Researcher: The target is a bacterial HEPN domain-containing protein: MDCPADMKSPATWLDLAGIKLAHARQIYEIGLYDDALSRLYYAMYYAAKAALLSEELDLRRHSSAIAKFRELFVITGRVDAKYLHTLGQAQSARERSDYAPFVPVDKEGVEEMFKAATAFIKKIKELLK

The starting minibinder is: MSELEEEFEDLKEEGERIFEKFEKKIEENGNDEKLVKAYKAFKKVHKKSMRKLRRFIEEEKSQ

Folding the sequences together gives this model.
């Protein structure tokens, strides 16, 4: 079947965001903080992707998707700029974990990122209703 | 390969990496019972997530 392969339901990607969030919590509970942060980034990235898909944009590269999300949702005032900052922090933390593991992430920082990611996903869900 | 299928493979590889880190932690801590219990809980959550994602993929193909 030649699926319209790039046509995805925004609801499906929001459900994937929830899966990543649940994984992050389990990983965090056992003290794997760098891995938990990586999953929180993916959770937020999937929510941003759902928002872009609701505008019929299917961008496969992470940097392109984040830039377009800023353009369509943040600059226009549909989503508060604080959420773009949160997504950028998560992306930066993911990159540090991949390339500079000597900078540890503490429990408090991960807990703050959990709160931010949860609020971001909730905001996107509200927007797409 | 569809994007959802790519995410399925990524989740699978991610889980295998976390399993290895858990197993190493358990071995390094003398098979600590709390760590073994947490590992079993993570495996259960991971299995449910993989099943749910596979269901999403199959539903998309059925439409």
């Amino acid at each position: 079947m030649d699926c319209p392969a790039d046509m995805k339901s925004p609801a499906t990607w929001l459900d994937l965001a929830g899966i990543k969030l649940a994984h992050a919590r389990q990983i965090y509970e056992i003290g794997l903080y760098d891995d938990a942060l990586s999953r929180l980034y993916y959770a937020m990235y999937y929510a941003a992707k759902a928002a872009l898909l609701s505008e019929e944009l299917d961008l496969r590269r992470h940097s392109s998707a984040i830039a377009k999300f800023r353009e369509l949702f943040v600059i226009t005032g549909r989503v508060d700029a604080k959420y773009l900052h949160t997504l950028g922090q998560a992306q930066s933390a993911r990159e540090r974990s991949d390339y500079a593991p000597f900078v540890p992430v503490d429990k408090e920082g991960v807990e703050e990122m959990f709160k931010a990611a949860t609020a971001f996903i909730k905001k996107i869900k509200e927007l797409l209703k | 390969m569809s994007e959802l299928e790519e995410e399925f493979e990524d989740l699978k590889e991610e889980g295998e990496r976390i399993f290895e880190k858990f197993e190493k932690k358990i071995e390094e801590n003398g098979n600590d019972e709390k760590l073994v219990k947490a590992y079993k809980a993570f495996k259960k959550v991971h299995k449910k997530s993989m099943r749910k994602l596979r269901r999403f993929i199959e539903e998309e193909k059925s439409q």

All structures and binding effects here are predicted, not measured.

Does the binder edit pair L4M/E14P sacrifice binding strength?

Modeller: Yes, predicted strength drops, so the starting design remains our template. Binder Leu4 rests against target Trp13, while Glu14 forms salt bridges with target Lys20 and Arg39. The variant has no reliable pose; proline may disrupt the first helix.

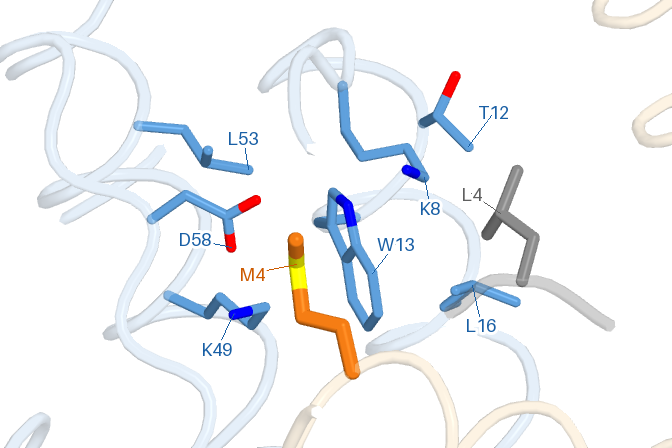
L4M overlaid on the template's pose near target Trp13, with the old side chain gray, the new orange and target residues blue. Each close-up shows one of several predicted models, with close polar atoms joined by dashes; the text follows the consensus of the predictions, so the two can differ.

Researcher: Does L4D/V45N still hold onto the target as well as before?

Modeller: Yes, about as well in the prediction, so the template stays. The pose shifts, and binder residue 4 trades target Trp13 for a salt bridge with Arg60, perhaps an even exchange. Binder residue 45, on the second helix, makes little contact either way.

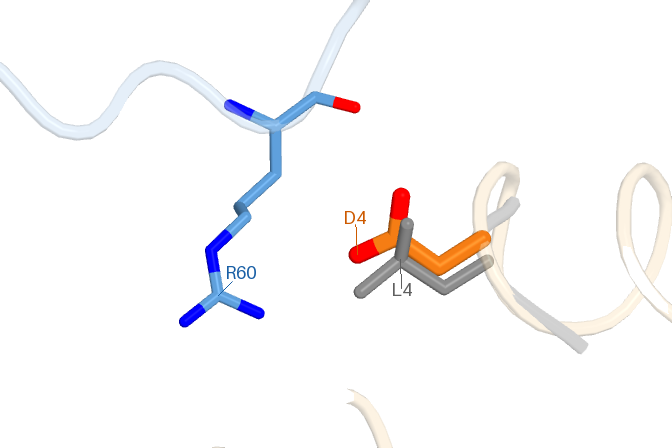
L4D beside target Arg60, with the old binder overlaid on the new pose.

Researcher: Is E7F/V45K worth synthesizing for tighter binding?

Modeller: No, it is predicted to bind worse. Binder Glu7 lies against target Trp13 and hydrogen-bonds to Tyr46, a bond phenylalanine's side chain cannot make. That may matter, but without a dependable pose the cause is uncertain.

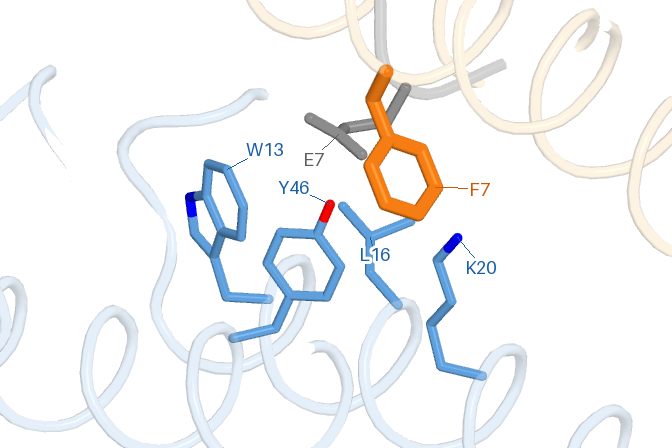
E7F near target Trp13 and Tyr46.

Researcher: Is I18V/F22A/A41S a gain, a loss or neutral for binding?

Modeller: A large predicted gain, and it becomes the template. Binder Val18 keeps target Ile27 but leaves Asp35, binder Ala22 still meets target Ile30, and Ser41 only grazes target Gln26. Binder Ala38 and Phe42 now reach Ile30 too. Smaller side chains may let both helices close around that hydrophobic residue, though no edit is isolated.

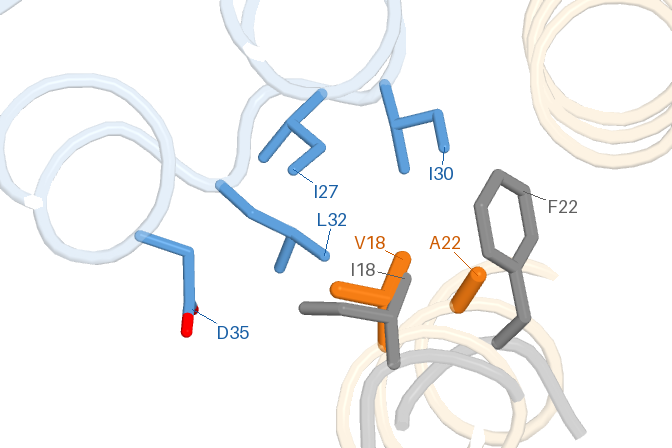
I18V/F22A near target Ile27, Ile30, Leu32 and Asp35.

Researcher: What's the verdict on E14H/S41L?

Modeller: Neutral: predicted binding is about unchanged, and neither edit is kept. Binder His14 loses glutamate's salt bridges but hydrogen-bonds to target Asp35, while Leu41 settles against target Gln26, possibly compensating.

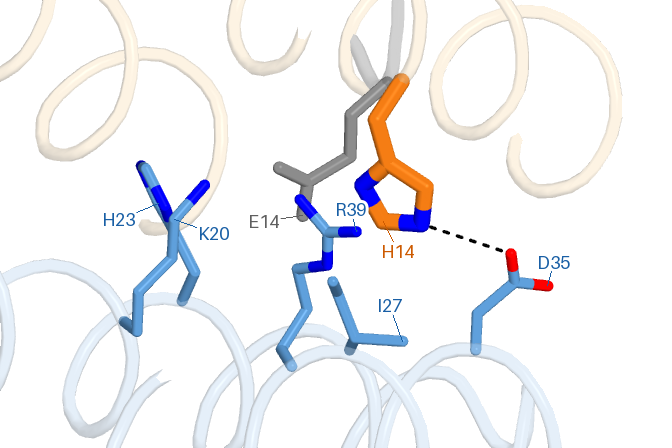
E14H near target Lys20, Asp35 and Arg39.

Researcher: Does E6S/F42T sacrifice binding strength?

Modeller: Yes, modelled strength falls sharply. The binder loses Glu6's salt bridge to target Arg60. Its Phe42 spans target Gln26, Ile27 and Ile30, whereas threonine reaches only Ile30, probably being too small to cover this largely hydrophobic patch.

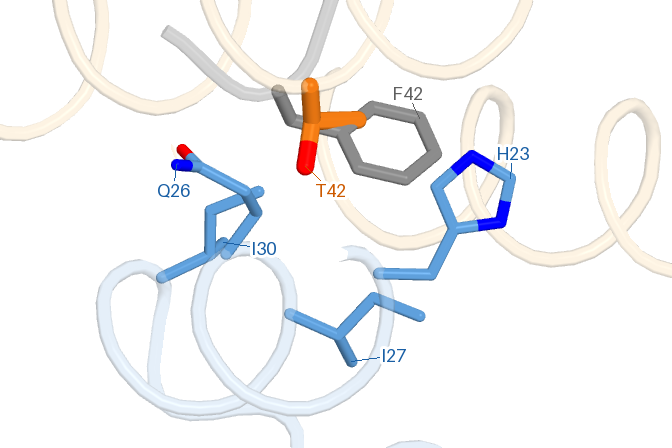
F42T near target Gln26, Ile27 and Ile30.

Researcher: Does E6V/E14Q/A22P hold on as well as the template?

Modeller: No, it is predicted to hold far less well, with no trustworthy pose. The edits remove the binder charges that pair with target Arg60, Lys20 and Arg39, and put proline in the helix beside target Ile30. Either could hurt.

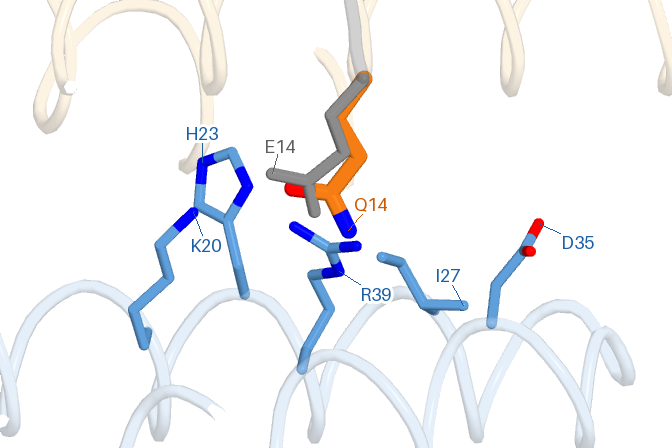
E14Q near target Lys20, His23 and Arg39.

Researcher: Is E6R/K25R/E59D worth making for tighter binding?

Modeller: Probably not; computed binding looks unchanged, so the template stands. Binder Arg25 keeps lysine's contacts with target Ile30 and Gly31 and adds a hydrogen bond to Ile30's backbone. Binder Arg6 and Asp59 find no stable partner, suggesting that Glu6's salt bridge is dispensable or compensated.

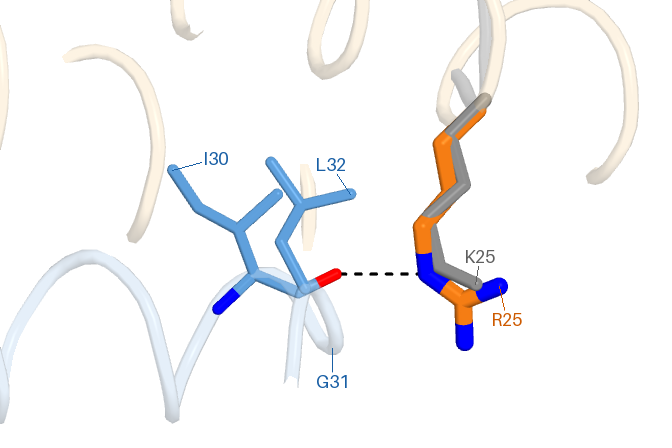
K25R near target Ile30, Gly31 and Leu32.

Researcher: How would you label E7D/E60R: gain, loss or neutral?

Modeller: A large predicted loss. The shorter binder Asp7 still hydrogen-bonds to target Tyr46 but leaves Trp13 for Tyr42 and His62. The binder's new Arg60 pairs with target Asp58. The pose shifts, and binder Glu3 loses its contact with target Trp13 and its salt bridge to target Arg60. The new contacts apparently cannot replace the old.

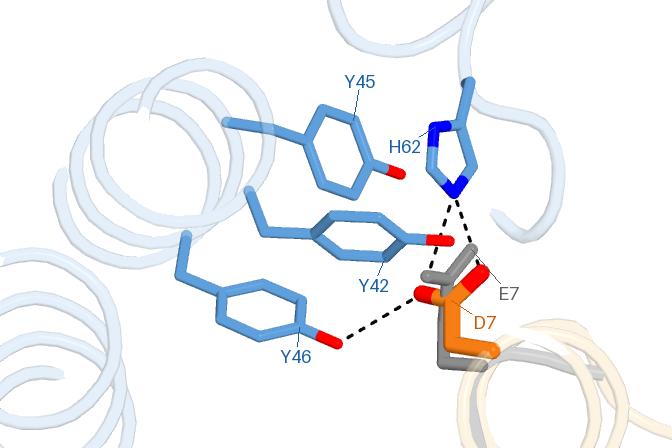
E7D near target Tyr42, Tyr46 and His62, with the old binder overlaid on the new pose.

Researcher: What's the verdict on E14T/A38K/E59V?

Modeller: Neutral for predicted binding, so none carries forward. Binder Thr14 gives up the salt bridges but touches target His23 and hydrogen-bonds to Arg39, which may suffice. Binder Lys38 keeps target Glu29 but loses Ile30, and Val59 makes no lasting contact.

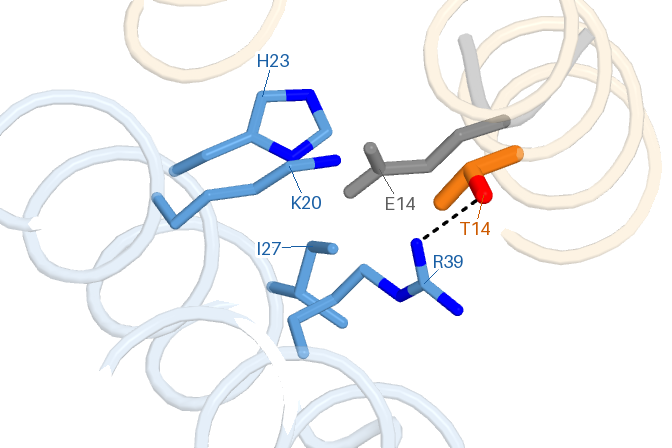
E14T near target His23 and Arg39.

Researcher: Does L4Y/A22L/V45I cost binding strength?

Modeller: Yes, the predicted cost is large. Yet each new side chain reaches further: Tyr4 to target Met7 and Thr12, Leu22 to target Leu32, and Ile45 to target His23. Packing disappears between binder Ala38 and target Glu29, and between binder Ser49 and target His23. Added bulk may spoil the fit, but the contacts don't clearly explain such a drop.

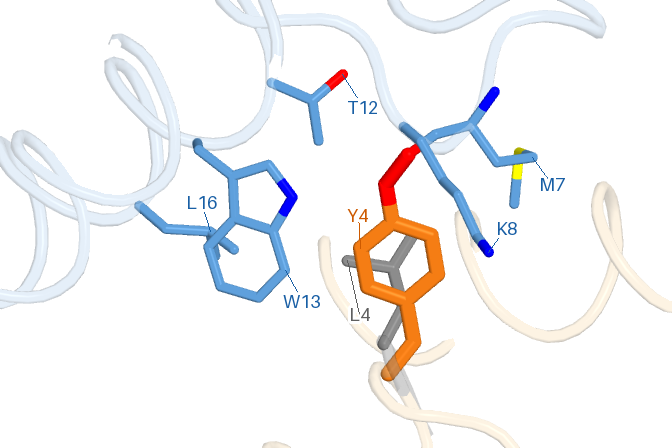
L4Y near target Met7, Thr12 and Trp13.

Researcher: Does E14N/K21M/Q63L grip the target as well as before?

Modeller: No, its predicted grip is weaker. Binder Asn14 stays against target Arg39 without glutamate's salt bridges, and Met21 keeps target Leu32 but loses lysine's bridge to Asp35. Removing both charges may outweigh binder Leu63's new contact with target Met7.

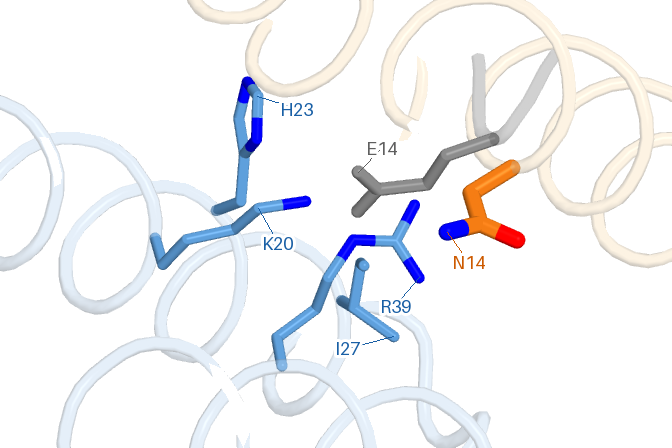
E14N near target Lys20, His23 and Arg39.

Researcher: Is D10F/V45L worth synthesizing if I want tighter binding?

Modeller: Yes, likely: predicted binding improves, and this becomes the template. Binder Asp10 has no consistent partner, whereas Phe10 lies against target Tyr42. Binder Leu45 keeps target Ala22 and Gln26 and adds His23. Both plausibly bury more nonpolar surface, though their contributions can't be separated.

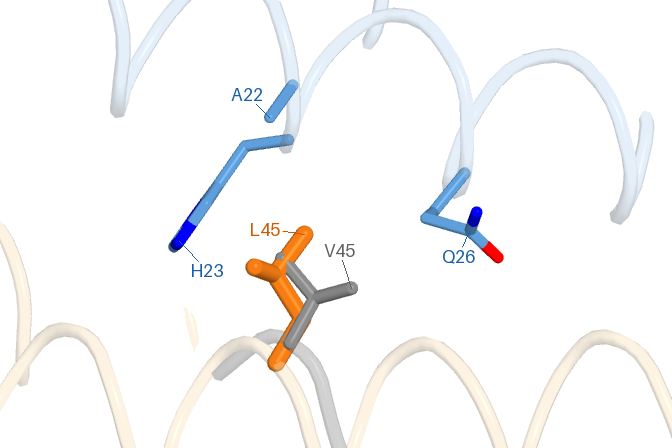
V45L near target Ala22, His23 and Gln26.

Researcher: Gain, loss or neutral for V18I/A38K?

Modeller: A predicted loss. Binder Ile18 adds contact with target Leu32, but binder residues 38 and 42 both lose target Ile30. Since A38K also appears in a neutral step, I suspect isoleucine's extra bulk, although the backgrounds differ.

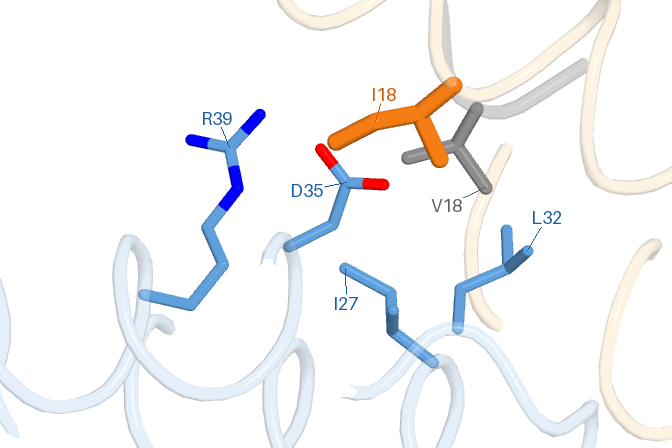
V18I near target Ile27, Leu32 and Asp35.

Researcher: What's the verdict on M1W/F10W?

Modeller: Unfavourable, with weaker predicted binding. Binder residue 1 has no stable contact in either form. Binder Trp10 merely brushes target Tyr42, Ala93 and Arg94, suggesting that the larger ring fits Tyr42 less well than phenylalanine does.

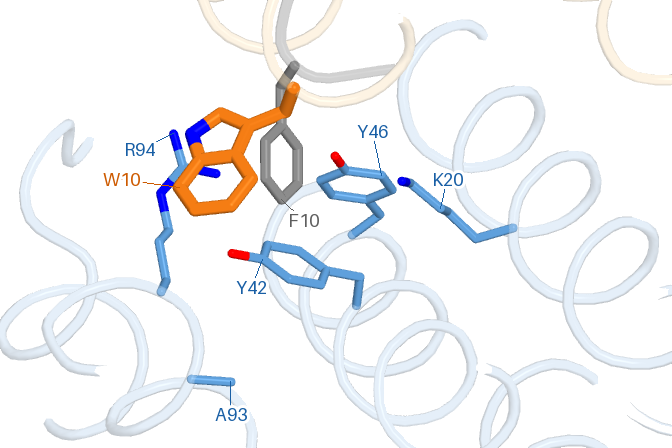
F10W near target Tyr42, Ala93 and Arg94.

Researcher: Does G15Q/S49T/K52N sacrifice binding strength?

Modeller: Yes, a great deal in the prediction. Binder Thr49 keeps serine's hydrogen bond to target His23, but Asn52 loses lysine's contact with target Asp15. Binder Gln15 only skims target His23, while binder Leu11 loses that residue and Glu7 loses target Trp13. Replacing the tiny glycine may disturb the first helix's seating, though any of these edits could contribute.

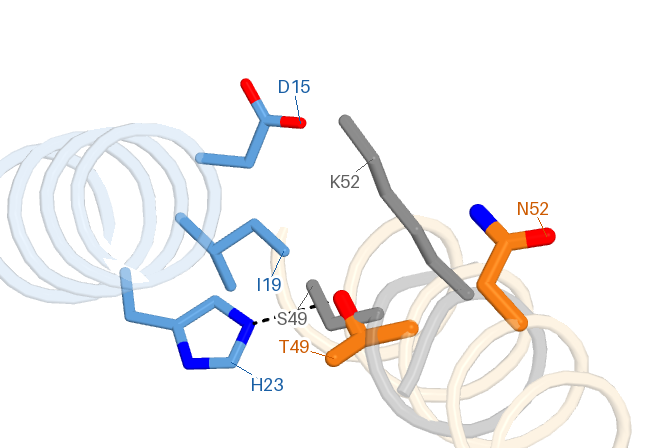
S49T/K52N near target Asp15, Ile19 and His23.

Researcher: Which design is best overall?

Modeller: The template carrying D10F/I18V/F22A/A41S/V45L, predicted to bind far better than the start, with a confidently modelled interface: MSELEEEFEFLKEEGERVFEKAEKKIEENGNDEKLVKAYKSFKKLHKKSMRKLRRFIEEEKSQ

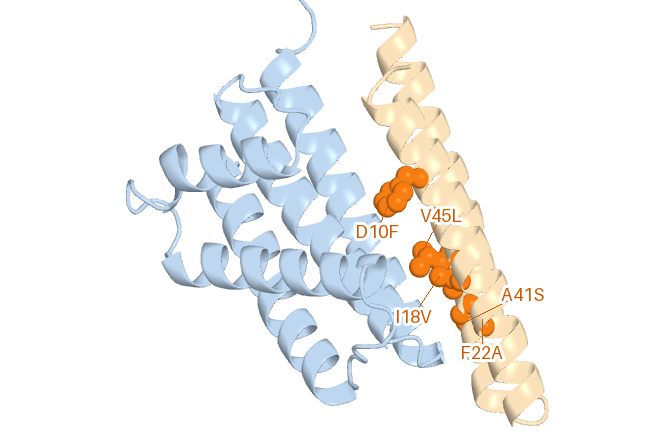
The final complex, with the target pale blue, the binder pale orange and side chains changed from the start as orange spheres.

Researcher: What does this target want from a binder?

Modeller: The predictions favour two helices fitted closely around target Ile27 and Ile30, with small binder side chains at 18, 22 and 38 and a large aromatic one at 42. They also favour the binder's Phe10 against target Tyr42 together with its Leu45 beside target His23.

Toward the other end, binder Glu3, Leu4 and Glu7 gather around target Trp13, with Glu7 hydrogen-bonding to target Tyr46, while hydrophobic binder Leu53 and Phe56 cover target Leu16. Binder Glu14 and Lys21 complement the charges of target Lys20, Arg39 and Asp35, although histidine and threonine at 14 appear in neutral variants.

The predictions disfavour variants that put proline in the first helix, shorten binder residue 7 or 42, enlarge 15, 18 or 22, place tryptophan at 10, or remove the charges at 14 and 21 together. These preferences are inferred from combined edits, and they suggest that overall fit matters more than extra contacts from any one side chain.